# Tuning an antibody against a RelE/ParE family toxin

Our starting design is an antibody Fv with no settled way of sitting on its target: the modelling cannot place it with confidence. That target is a RelE/ParE family toxin from a type II toxin-antitoxin system.

Target sequence: MAPRRRRVVWAKSARQALDDVIGRIAEDSRDAARRVLSQALESASTLTSFAERGRGVPELGDPAIRELFVYSYRLLYEIRNGTVAVIGFVHGARDFDDWWQRSSLKTLLPPLTK

Starting design: VH: QVQLQESGPGLVKPSETLSLTCTVSGFSSDLVEDHWVRQAPGKGLEWLGVILFGVKTLYNTPFTSRLTISVDTSKNQFSLKLSSVTAADTAVYYCAREDDTDSIHWGQGTLVTVSS VL: EIVLTQSPDFQSVTPKEKVTITCRASQSVSKNLHWYQQKPDQSPKLLIKHASTLESGIPSRFSGSGSGTDFTLTINSLEAEDAATYYCQQDKNASYTFGQGTKLEIK

Predicted complex (target, then binder):
């Protein structure tokens, strides 16, 4: 139990990534899509009270950027003062490299206010 | 206790956009799935699309180019827009909400007629 | 697309008798098959979910069975108020579909 509460927000690109993953899963199994979506939302909600529970992202050296596993997916987030920003949702190391190259954390993060 | 009510114009001209809103009253969980279903006169039920947990929209394949389903959580509403309508889109339109116990609550339905 | 084919399209039945309606899926839907009842000028009403689970408030004379591609709705002792159209519906994947319906009339 974290002594501090933070507001959890989703970057637009992270919400789109979740949507894309759920859509791909739902093509094969609605039940699996429901489970992944529910677990992703629930896992993110825990970050209001316990933002340090995730591990550091192995590909990055920034202790403020962490991840939770949602089944085989990585829910990427950044710890900020007063907020936690969910910044990515990727599958495995290969998808992380692709995400990092396309999105650049510098480009996506500066517009996240409130 | 959960109640759903469809609202919108009952007459739409061909080639225009059919627009409906479903207003939900009563308490339900945050983990809901919101559906639109239609039924042409004398015909069976046809599923149009769903919003899973207010995040992921899935559309029935024939409608992917014409259909938009959206949600307004501040008003506890979800909406349907179907573009480029023809007489074939004349139907009773139902909204429905499925909760996390897989129970489903239906609106009463609203007839939309596409006519010149 | 997963096509659901119901049998029969129409049935006229005497009260108190047993009625069986079948639904066949064009590919496996596992247990993601549900049964609805619709009376004239009313919205659909869920009867059976996940092939065999009776929805709360539905009389125990209704039951469902099956898995994969072959499913059955059974009404054990038909009552006059059971006159309606019955639909099966699947939600296995991204495209939800309904069967064409079975209209049930009471003699």
């Amino acid at each position: 139990m974290a002594p501090r509460r933070r507001r959890v927000v989703w970057a637009k690109s992270a919400r789109q990534a979740l949507d894309d993953v759920i859509g791909r899963i739902a093509e094969d199994s609605r039940d699996a899509a429901r489970r992944v979506l529910s677990q992703a939302l629930e896992s993110a909600s825990t970050l209001t009270s316990f933002a340090e529970r995730g591990r550091g992202v192995p590909e990055l050296g920034d202790p403020a950027i962490r991840e939770l596993f949602v089944y085989s997916y990585r829910l990427l987030y950044e710890i900020r003062n007063g907020t936690v920003a969910v910044i990515g949702f990727v599958h495995g190391a290969r998808d992380f490299d692709d995400w990092w190259q396309r999105s650049s954390l510098k480009t996506l993060l500066p517009p996240l206010t409130k | 206790q959960v109640q759903l009510q469809e609202s919108g114009p009952g007459l739409v001209k061909p080639s225009e956009t059919l627009s409906l809103t479903c207003t939900v009253s009563g308490f339900s969980s945050d983990l809901v799935e919101d559906h639109w279903v239609r039924q042409a006169p004398g015909k069976g039920l046809e599923w149009l699309g769903v919003i899973l947990f207010g995040v992921k929209t899935l559309y029935n394949t024939p409608f992917t180019s014409r259909l938009t389903i959206s949600v307004d959580t501040s008003k506890n509403q979800f909406s349907l827009k179907l573009s480029s309508v023809t007489a074939a889109d004349t139907a009773v339109y139902y909204c429905a909400r499925e909760d996390d116990t897989d129970s489903i609550h239906w609106g009463q339905g609203t007839l939309v007629t596409v006519s010149s | 697309e997963i096509v659901l084919t119901q049998s029969p399209d129409f049935q006229s039945v005497t009260p108190k008798e047993k009625v069986t309606i079948t639904c066949r899926a064009s590919q496996s839907v596992s247990k993601n098959l549900h049964w609805y009842q619709q009376k004239p000028d009313q919205s659909p009403k869920l009867l059976i979910k996940h092939a065999s689970t009776l929805e709360s408030g539905i009389p125990s004379r209704f039951s469902g069975s099956g898995s994969g591609t072959d499913f059955t709705l059974t009404i054990n002792s038909l009552e006059a108020e059971d006159a309606a159209t019955y639909y099966c519906q699947q939600d296995k994947n991204a495209s939800y579909t309904f069967g064409q319906g079975t209209k049930l009339e009471i003699k």

Every structure and every effect on binding described here comes from computation, not experiment. HC and LC mark the binder's heavy and light chains, each numbered sequentially rather than by an antibody convention. Each round makes a mutation in the parent, the best design so far, and is judged against it.

## Round 1: HC L58V

The L58V variant's predicted grip on the target is looser than before. Valine shortens this CDR-H2 side chain and moves its branch next to the backbone. Neither version has a reliable pose, so contacts cannot explain the loss. The leucine stays.

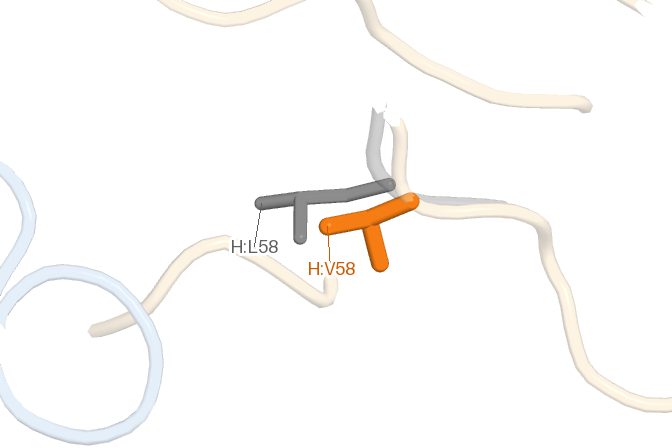
HC L58V, with the old binder laid onto the new pose, the old side chain gray and the new one orange; target residues, blue in close-ups, are too distant to draw here. The close-ups each come from a single predicted structure, whose polar contacts are dashed; a bond that most other predictions lack is treated as absent in the text.

## Round 2: HC K56L

K56L likely makes the antibody a looser binder than its parent. The mutation trades a flexible, positively charged CDR-H2 side chain for a branched hydrophobic one. The pose remains uncertain and offers no explanation, and the starting design is kept.

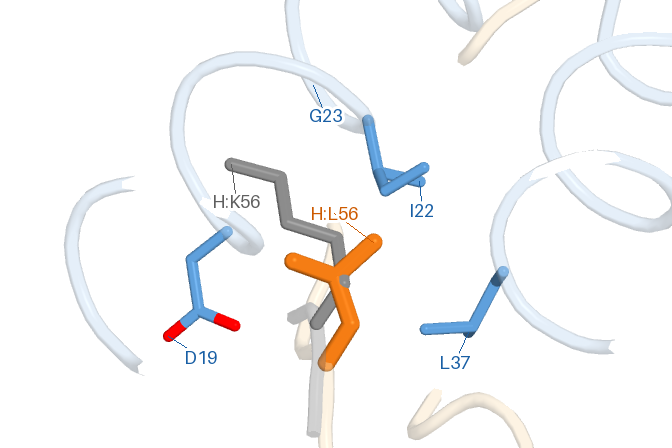
HC K56L with target Asp19, Ile22, Gly23 and Leu37.

## Round 3: HC L58I

With L58I, the computed affinity stays about where it was. Isoleucine matches leucine in size and greasiness, differing in where it branches. There is still no dependable pose to inspect, and the parent is unchanged.

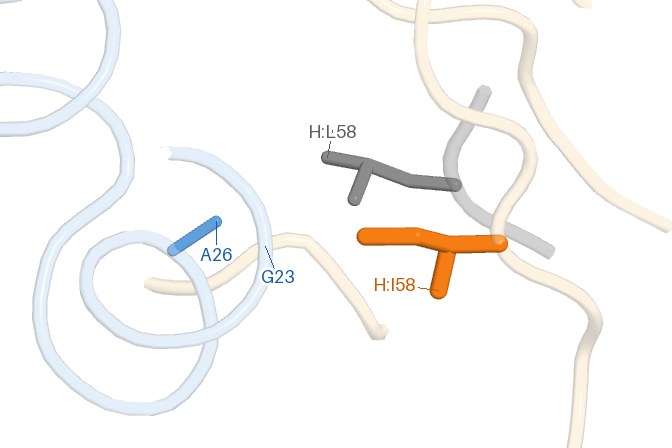
HC L58I with target Gly23 and Ala26.

## Round 4: HC K56F

What K56F does, basically, is boost predicted binding by a large margin. The antibody now takes up a well-defined pose, with HC Phe56 resting against Asp19, Ile22 and Leu37 on the target's helices.

Leucine did not help at this position, so hydrophobicity alone seems insufficient. A broad, flat ring may cover this patch in a way that a branched chain cannot. K56F becomes the parent.

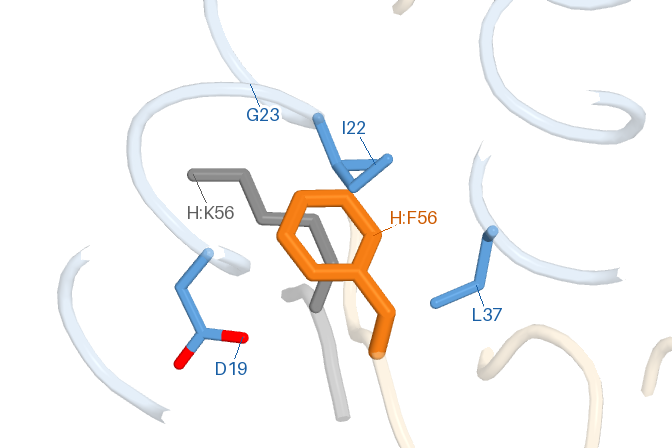
HC K56F with target Asp19, Ile22, Gly23 and Leu37.

## Round 5: LC D91E

With D91E, the binder is predicted to hold the target far less firmly. In the parent, LC Asp91 in CDR-L3 forms a salt bridge with target Arg30. Glutamate keeps the charge, yet the variant can no longer be placed reliably. Perhaps its extra methylene is hard to accommodate. The aspartate stays.

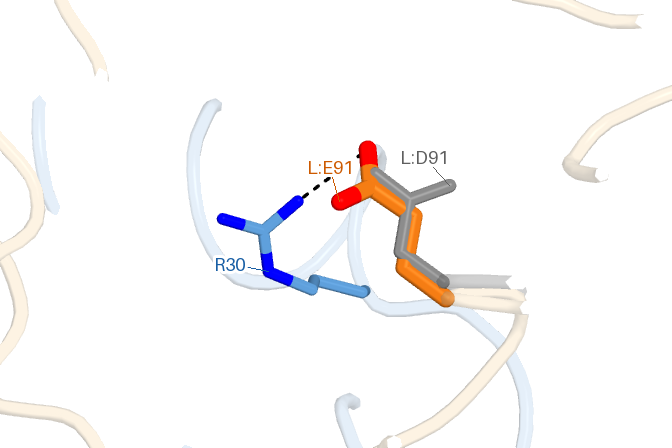
LC D91E with target Arg30.

## Round 6: LC N32V

The N32V variant's modelled grip is looser than the parent's. LC Asn32 in CDR-L1 hydrogen bonds to target Asp31, whereas valine makes no lasting contact with the target. A nonpolar side chain has no donor to offer a carboxylate, which plausibly accounts for the loss. The mutation is dropped.

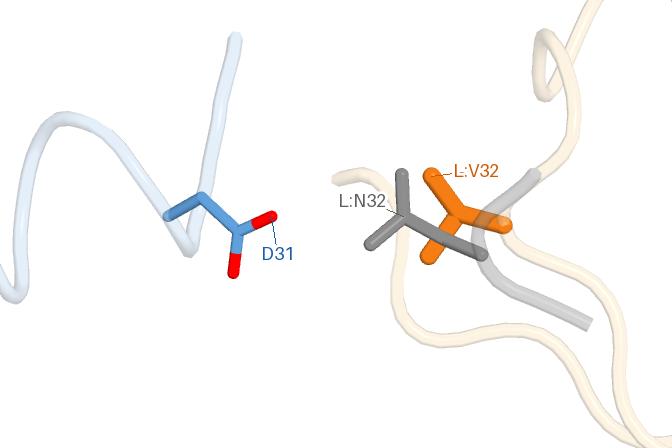
LC N32V with target Asp31.

## Round 7: HC E98L

E98L likely makes the binder neither tighter nor looser. HC Glu98 in CDR-H3 forms a salt bridge with target Arg30, which leucine only grazes. A hydrogen bond from LC Lys92 to the backbone of target Asp28 also disappears. Apparently these interactions add little overall, perhaps because pairing polar groups costs them their contact with water. The parent stands.

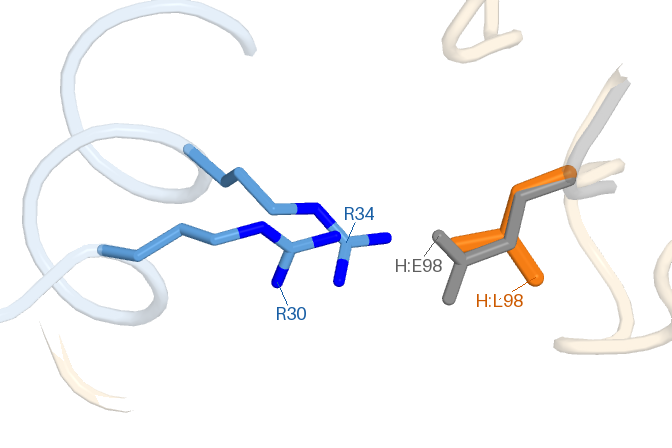
HC E98L with target Arg30 and Arg34.

## Round 8: LC Y96N

With Y96N, the predicted affinity rises. LC Tyr96 in CDR-L3 lies against target Arg30 and hydrogen bonds to it, while the smaller asparagine hardly reaches it. Salt bridges vanish too: those from HC Glu98 and LC Asp91 to target Arg30, and from HC Asp102 to target Arg34.

These losses do not explain a gain. One possibility is that the bulky tyrosine crowds the arginine. Y96N joins HC K56F in the parent.

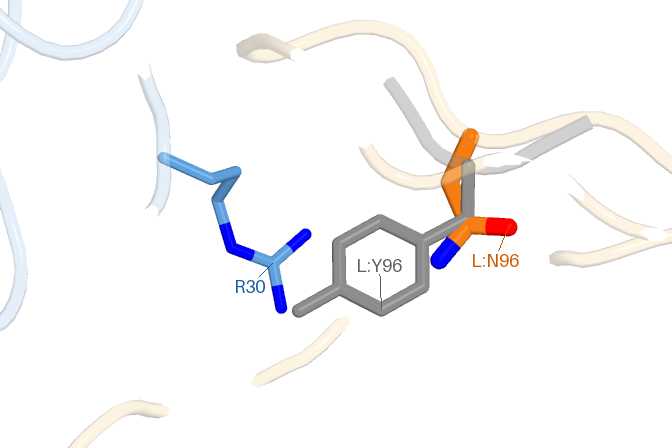
LC Y96N with target Arg30.

## Round 9: HC F56L

What F56L does is sharply reduce computed binding. In the current parent, HC Phe56 covers target Asp19, Ile22 and Gly23; with leucine, the pose becomes uncertain. Glycine has no side chain and leaves a flat spot on a helix, which may suit a ring much better than leucine's forked tip. Phenylalanine is retained.

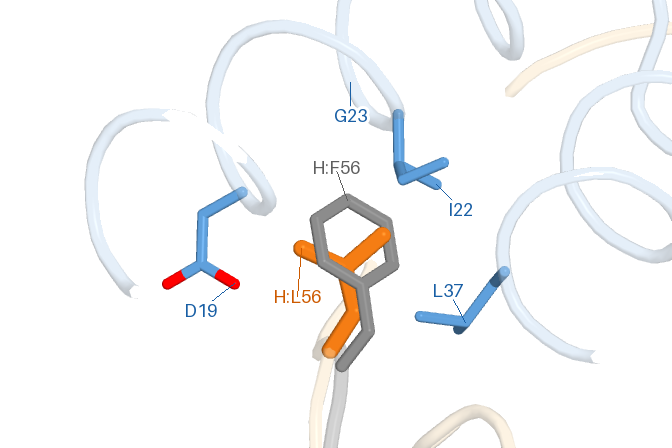
HC F56L with target Asp19, Ile22, Gly23 and Leu37.

## Round 10: HC F53H

With F53H, the binder is expected to hold the target much less firmly. HC Phe53 in CDR-H2 nestles against target Arg34, Leu37, Ser38 and Leu41. Histidine still touches Leu37 and Ser38 and hydrogen bonds to the Arg34 backbone, but gives up the packing against Arg34 and Leu41.

Elsewhere, HC Leu58 meets target Ala26 and HC Asp102 regains its salt bridge with target Arg34. These additions do not compensate, which suggests that the leucine-rich patch prefers a larger, less polar ring. The parent is kept.

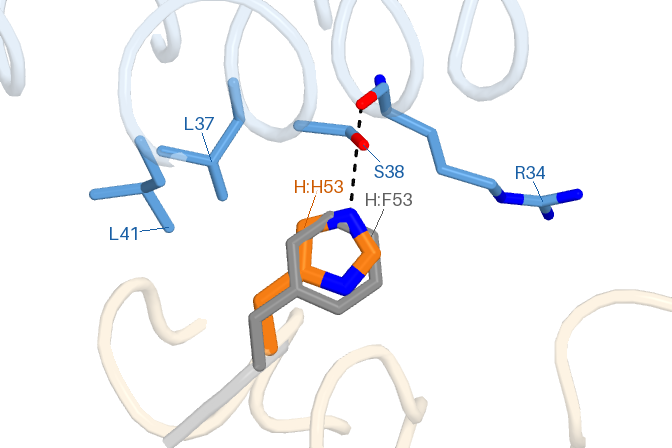
HC F53H with target Arg34, Leu37, Ser38 and Leu41.

## Round 11: HC F56K

The F56K variant's predicted grip is looser than before. Lysine keeps the contacts with target Asp19 and Ile22 and adds a salt bridge to Asp19, but misses Gly23. Next door, HC Val55 loses its backbone hydrogen bond to target Arg15 and its contact with target Leu37. Meanwhile, HC Leu58 reaches target Ala26, and HC Asp102 pairs with target Arg34.

Complementing the target's charge may be why lysine costs less than leucine here. Even so, the parent keeps its ring.

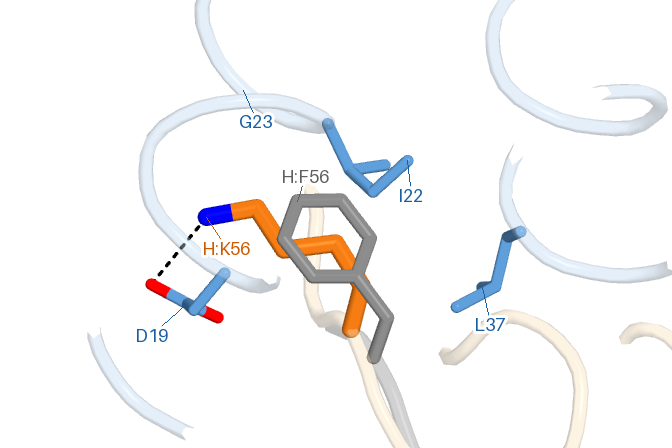
HC F56K with target Asp19, Ile22, Gly23 and Leu37.

## Round 12: LC N32Y

N32Y likely leaves the binder about as tight as its parent. Like asparagine, tyrosine hydrogen bonds to target Asp31, and it also leans against that residue. Taken with the valine result, this suggests that a hydrogen bond donor matters more here than size. The mutation is not carried forward.

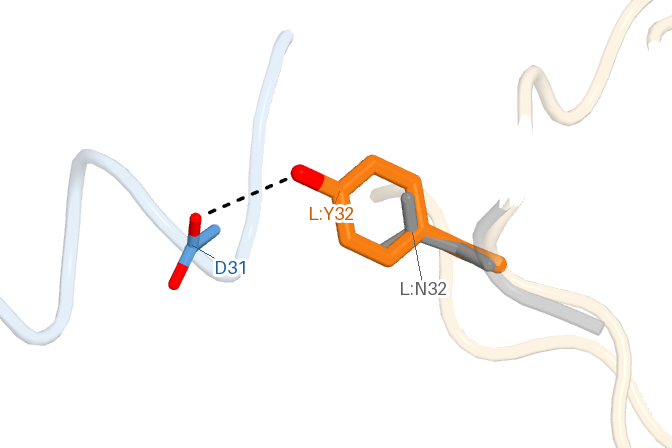
LC N32Y with target Asp31.

## Round 13: HC F56D

With F56D, the computed affinity falls steeply. The ring that covered target Asp19, Ile22 and Gly23 is gone, and no trustworthy pose remains. In the parent's arrangement, aspartate would offer little packing surface and put a negative charge near target Asp19, a probable double penalty. The parent is unchanged.

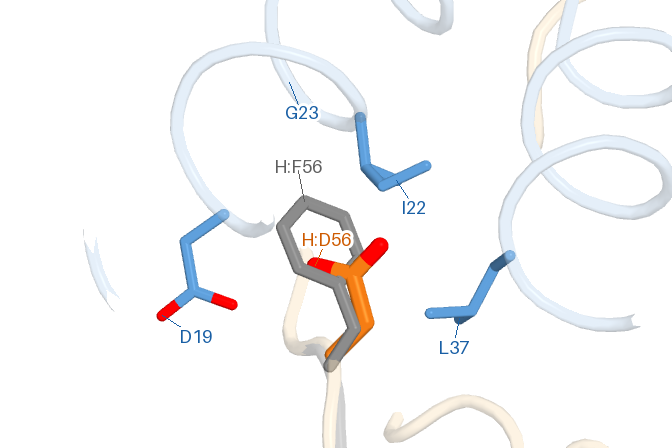
HC F56D, with the variant laid onto the earlier design's pose, beside target Asp19, Ile22, Gly23 and Leu37.

## Round 14: HC V55Y

In essence, V55Y reduces predicted binding. HC Val55 in CDR-H2 touches target Leu37 and uses its backbone to hydrogen bond to target Arg15. Tyrosine spreads across target Arg15, Leu18, Leu37 and Leu41, but that hydrogen bond is lost. The larger side chain may shift the loop enough to outweigh its wider reach. Valine stays.

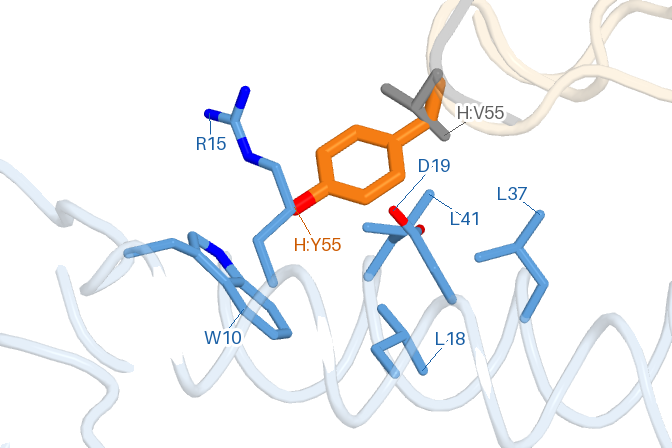
HC V55Y with target Trp10, Arg15, Leu18, Asp19, Leu37 and Leu41.

## Round 15: LC N96D

With N96D, the modelled binder holds the target more firmly. Where asparagine only brushes target Arg30, aspartate forms a salt bridge with it. LC Asp91 also gains a salt bridge with target Arg34, and HC Leu58 settles against target Ala26. Target Asp28 loses its backbone hydrogen bond with LC Lys92 and its contact with LC Asn93.

Asparagine and aspartate are nearly the same size, so the added negative charge is the likely cause. N96D enters the parent.

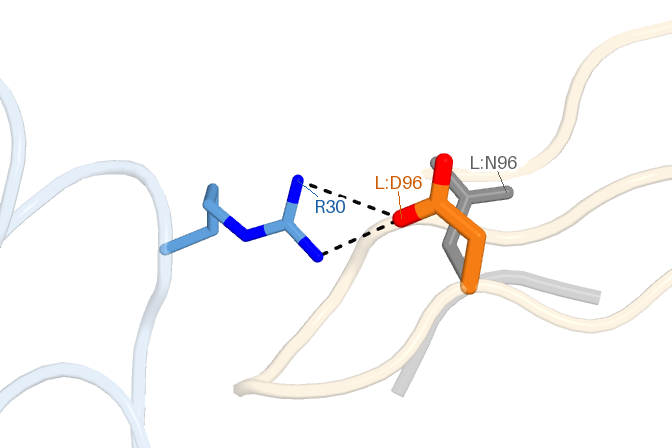
LC N96D with target Arg30.

## Round 16: HC L52I

The L52I variant's computed grip is no tighter or looser than before. Both isomers rest against target Leu37 from this CDR-H2 position, so either shape seems acceptable. The salt bridge between LC Asp91 and target Arg34 disappears at no evident cost, hinting that it is dispensable. The parent keeps leucine.

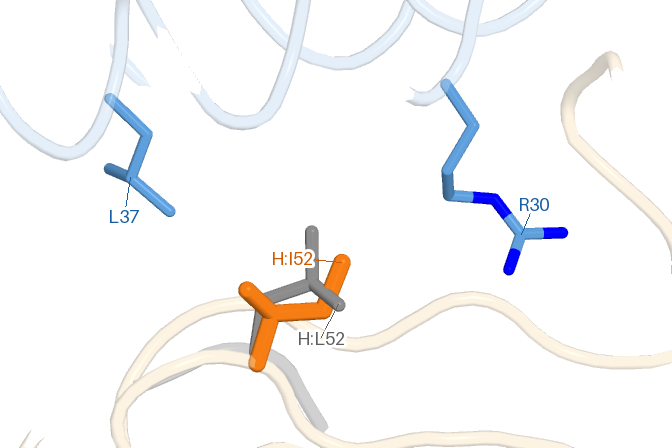
HC L52I with target Arg30 and Leu37.

## Round 17: HC T57K

T57K likely makes for neither a tighter nor a looser binder. Although this CDR-H2 position lies between two contact residues, neither threonine nor lysine engages the target consistently. That is presumably why the added length and charge matter so little. The mutation is set aside.

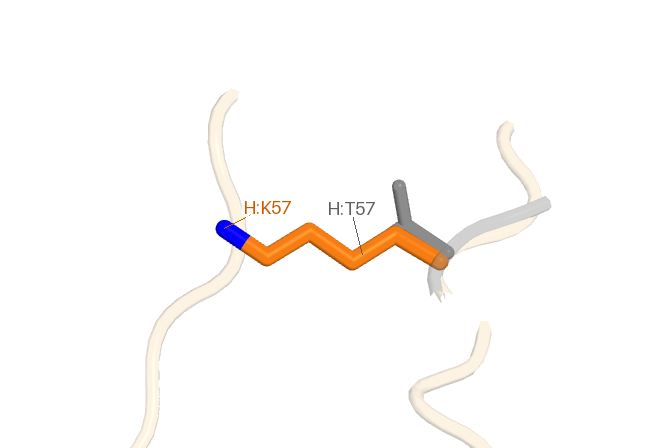
HC T57K, with no target residue near enough to draw.

## Round 18: LC A94Q

With A94Q, the predicted affinity is essentially unchanged. LC Ala94 in CDR-L3 touches target Ala26, and their backbones share a hydrogen bond. Glutamine preserves both interactions and also reaches target Glu27. The useful contact may be mostly the backbone's, which either residue can supply. Alanine stays.

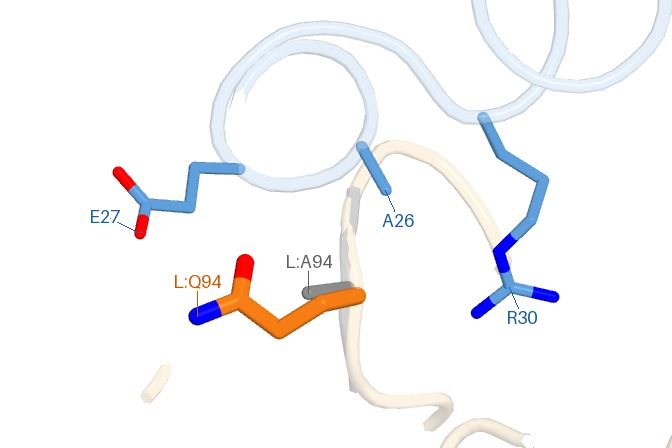
LC A94Q with target Ala26, Glu27 and Arg30.

## The final design: HC K56F/LC Y96D

The best design is the one from round 15, carrying HC K56F and LC Y96D, the latter reached by way of asparagine. It is predicted to bind far better than the start, with a confidently modelled interface.

Final design: VH: QVQLQESGPGLVKPSETLSLTCTVSGFSSDLVEDHWVRQAPGKGLEWLGVILFGVFTLYNTPFTSRLTISVDTSKNQFSLKLSSVTAADTAVYYCAREDDTDSIHWGQGTLVTVSS VL: EIVLTQSPDFQSVTPKEKVTITCRASQSVSKNLHWYQQKPDQSPKLLIKHASTLESGIPSRFSGSGSGTDFTLTINSLEAEDAATYYCQQDKNASDTFGQGTKLEIK

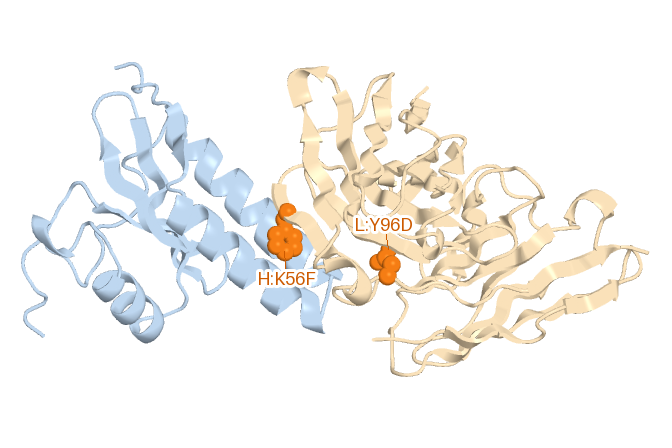
The whole final complex, with the target pale blue, the binder pale orange and the HC K56F/LC Y96D side chains as orange spheres.

## What this target wants from a binder

The predictions favor aromatic packing from CDR-H2 onto the target's helices. HC Phe56 covers target Asp19, Ile22, Gly23 and Leu37, while HC Phe53 lies against target Arg34, Leu37, Ser38 and Leu41. Aliphatic residues surround them: leucine or isoleucine at HC 52, HC Leu58 against target Ala26 and Arg30, and a compact HC Val55 whose backbone bonds to target Arg15.

On the polar side, they favor a short acidic residue at LC 96 facing target Arg30, and a hydrogen bond donor, asparagine or tyrosine, at LC 32 facing target Asp31. HC Glu33 and LC Asp91 pair with target Arg34, and the backbone of LC 92 to 94 hydrogen bonds to target Ala26 and Arg30.

They argue against leucine, lysine or aspartate at HC 56, histidine at HC 53, tyrosine at HC 55, glutamate at LC 91, and valine at LC 32 or, in the starting design at least, HC 58. Extra contacts alone are a poor guide, since several salt bridges prove expendable. Predicted binding appears to depend most on well-fitted rings and a small, well-placed negative charge.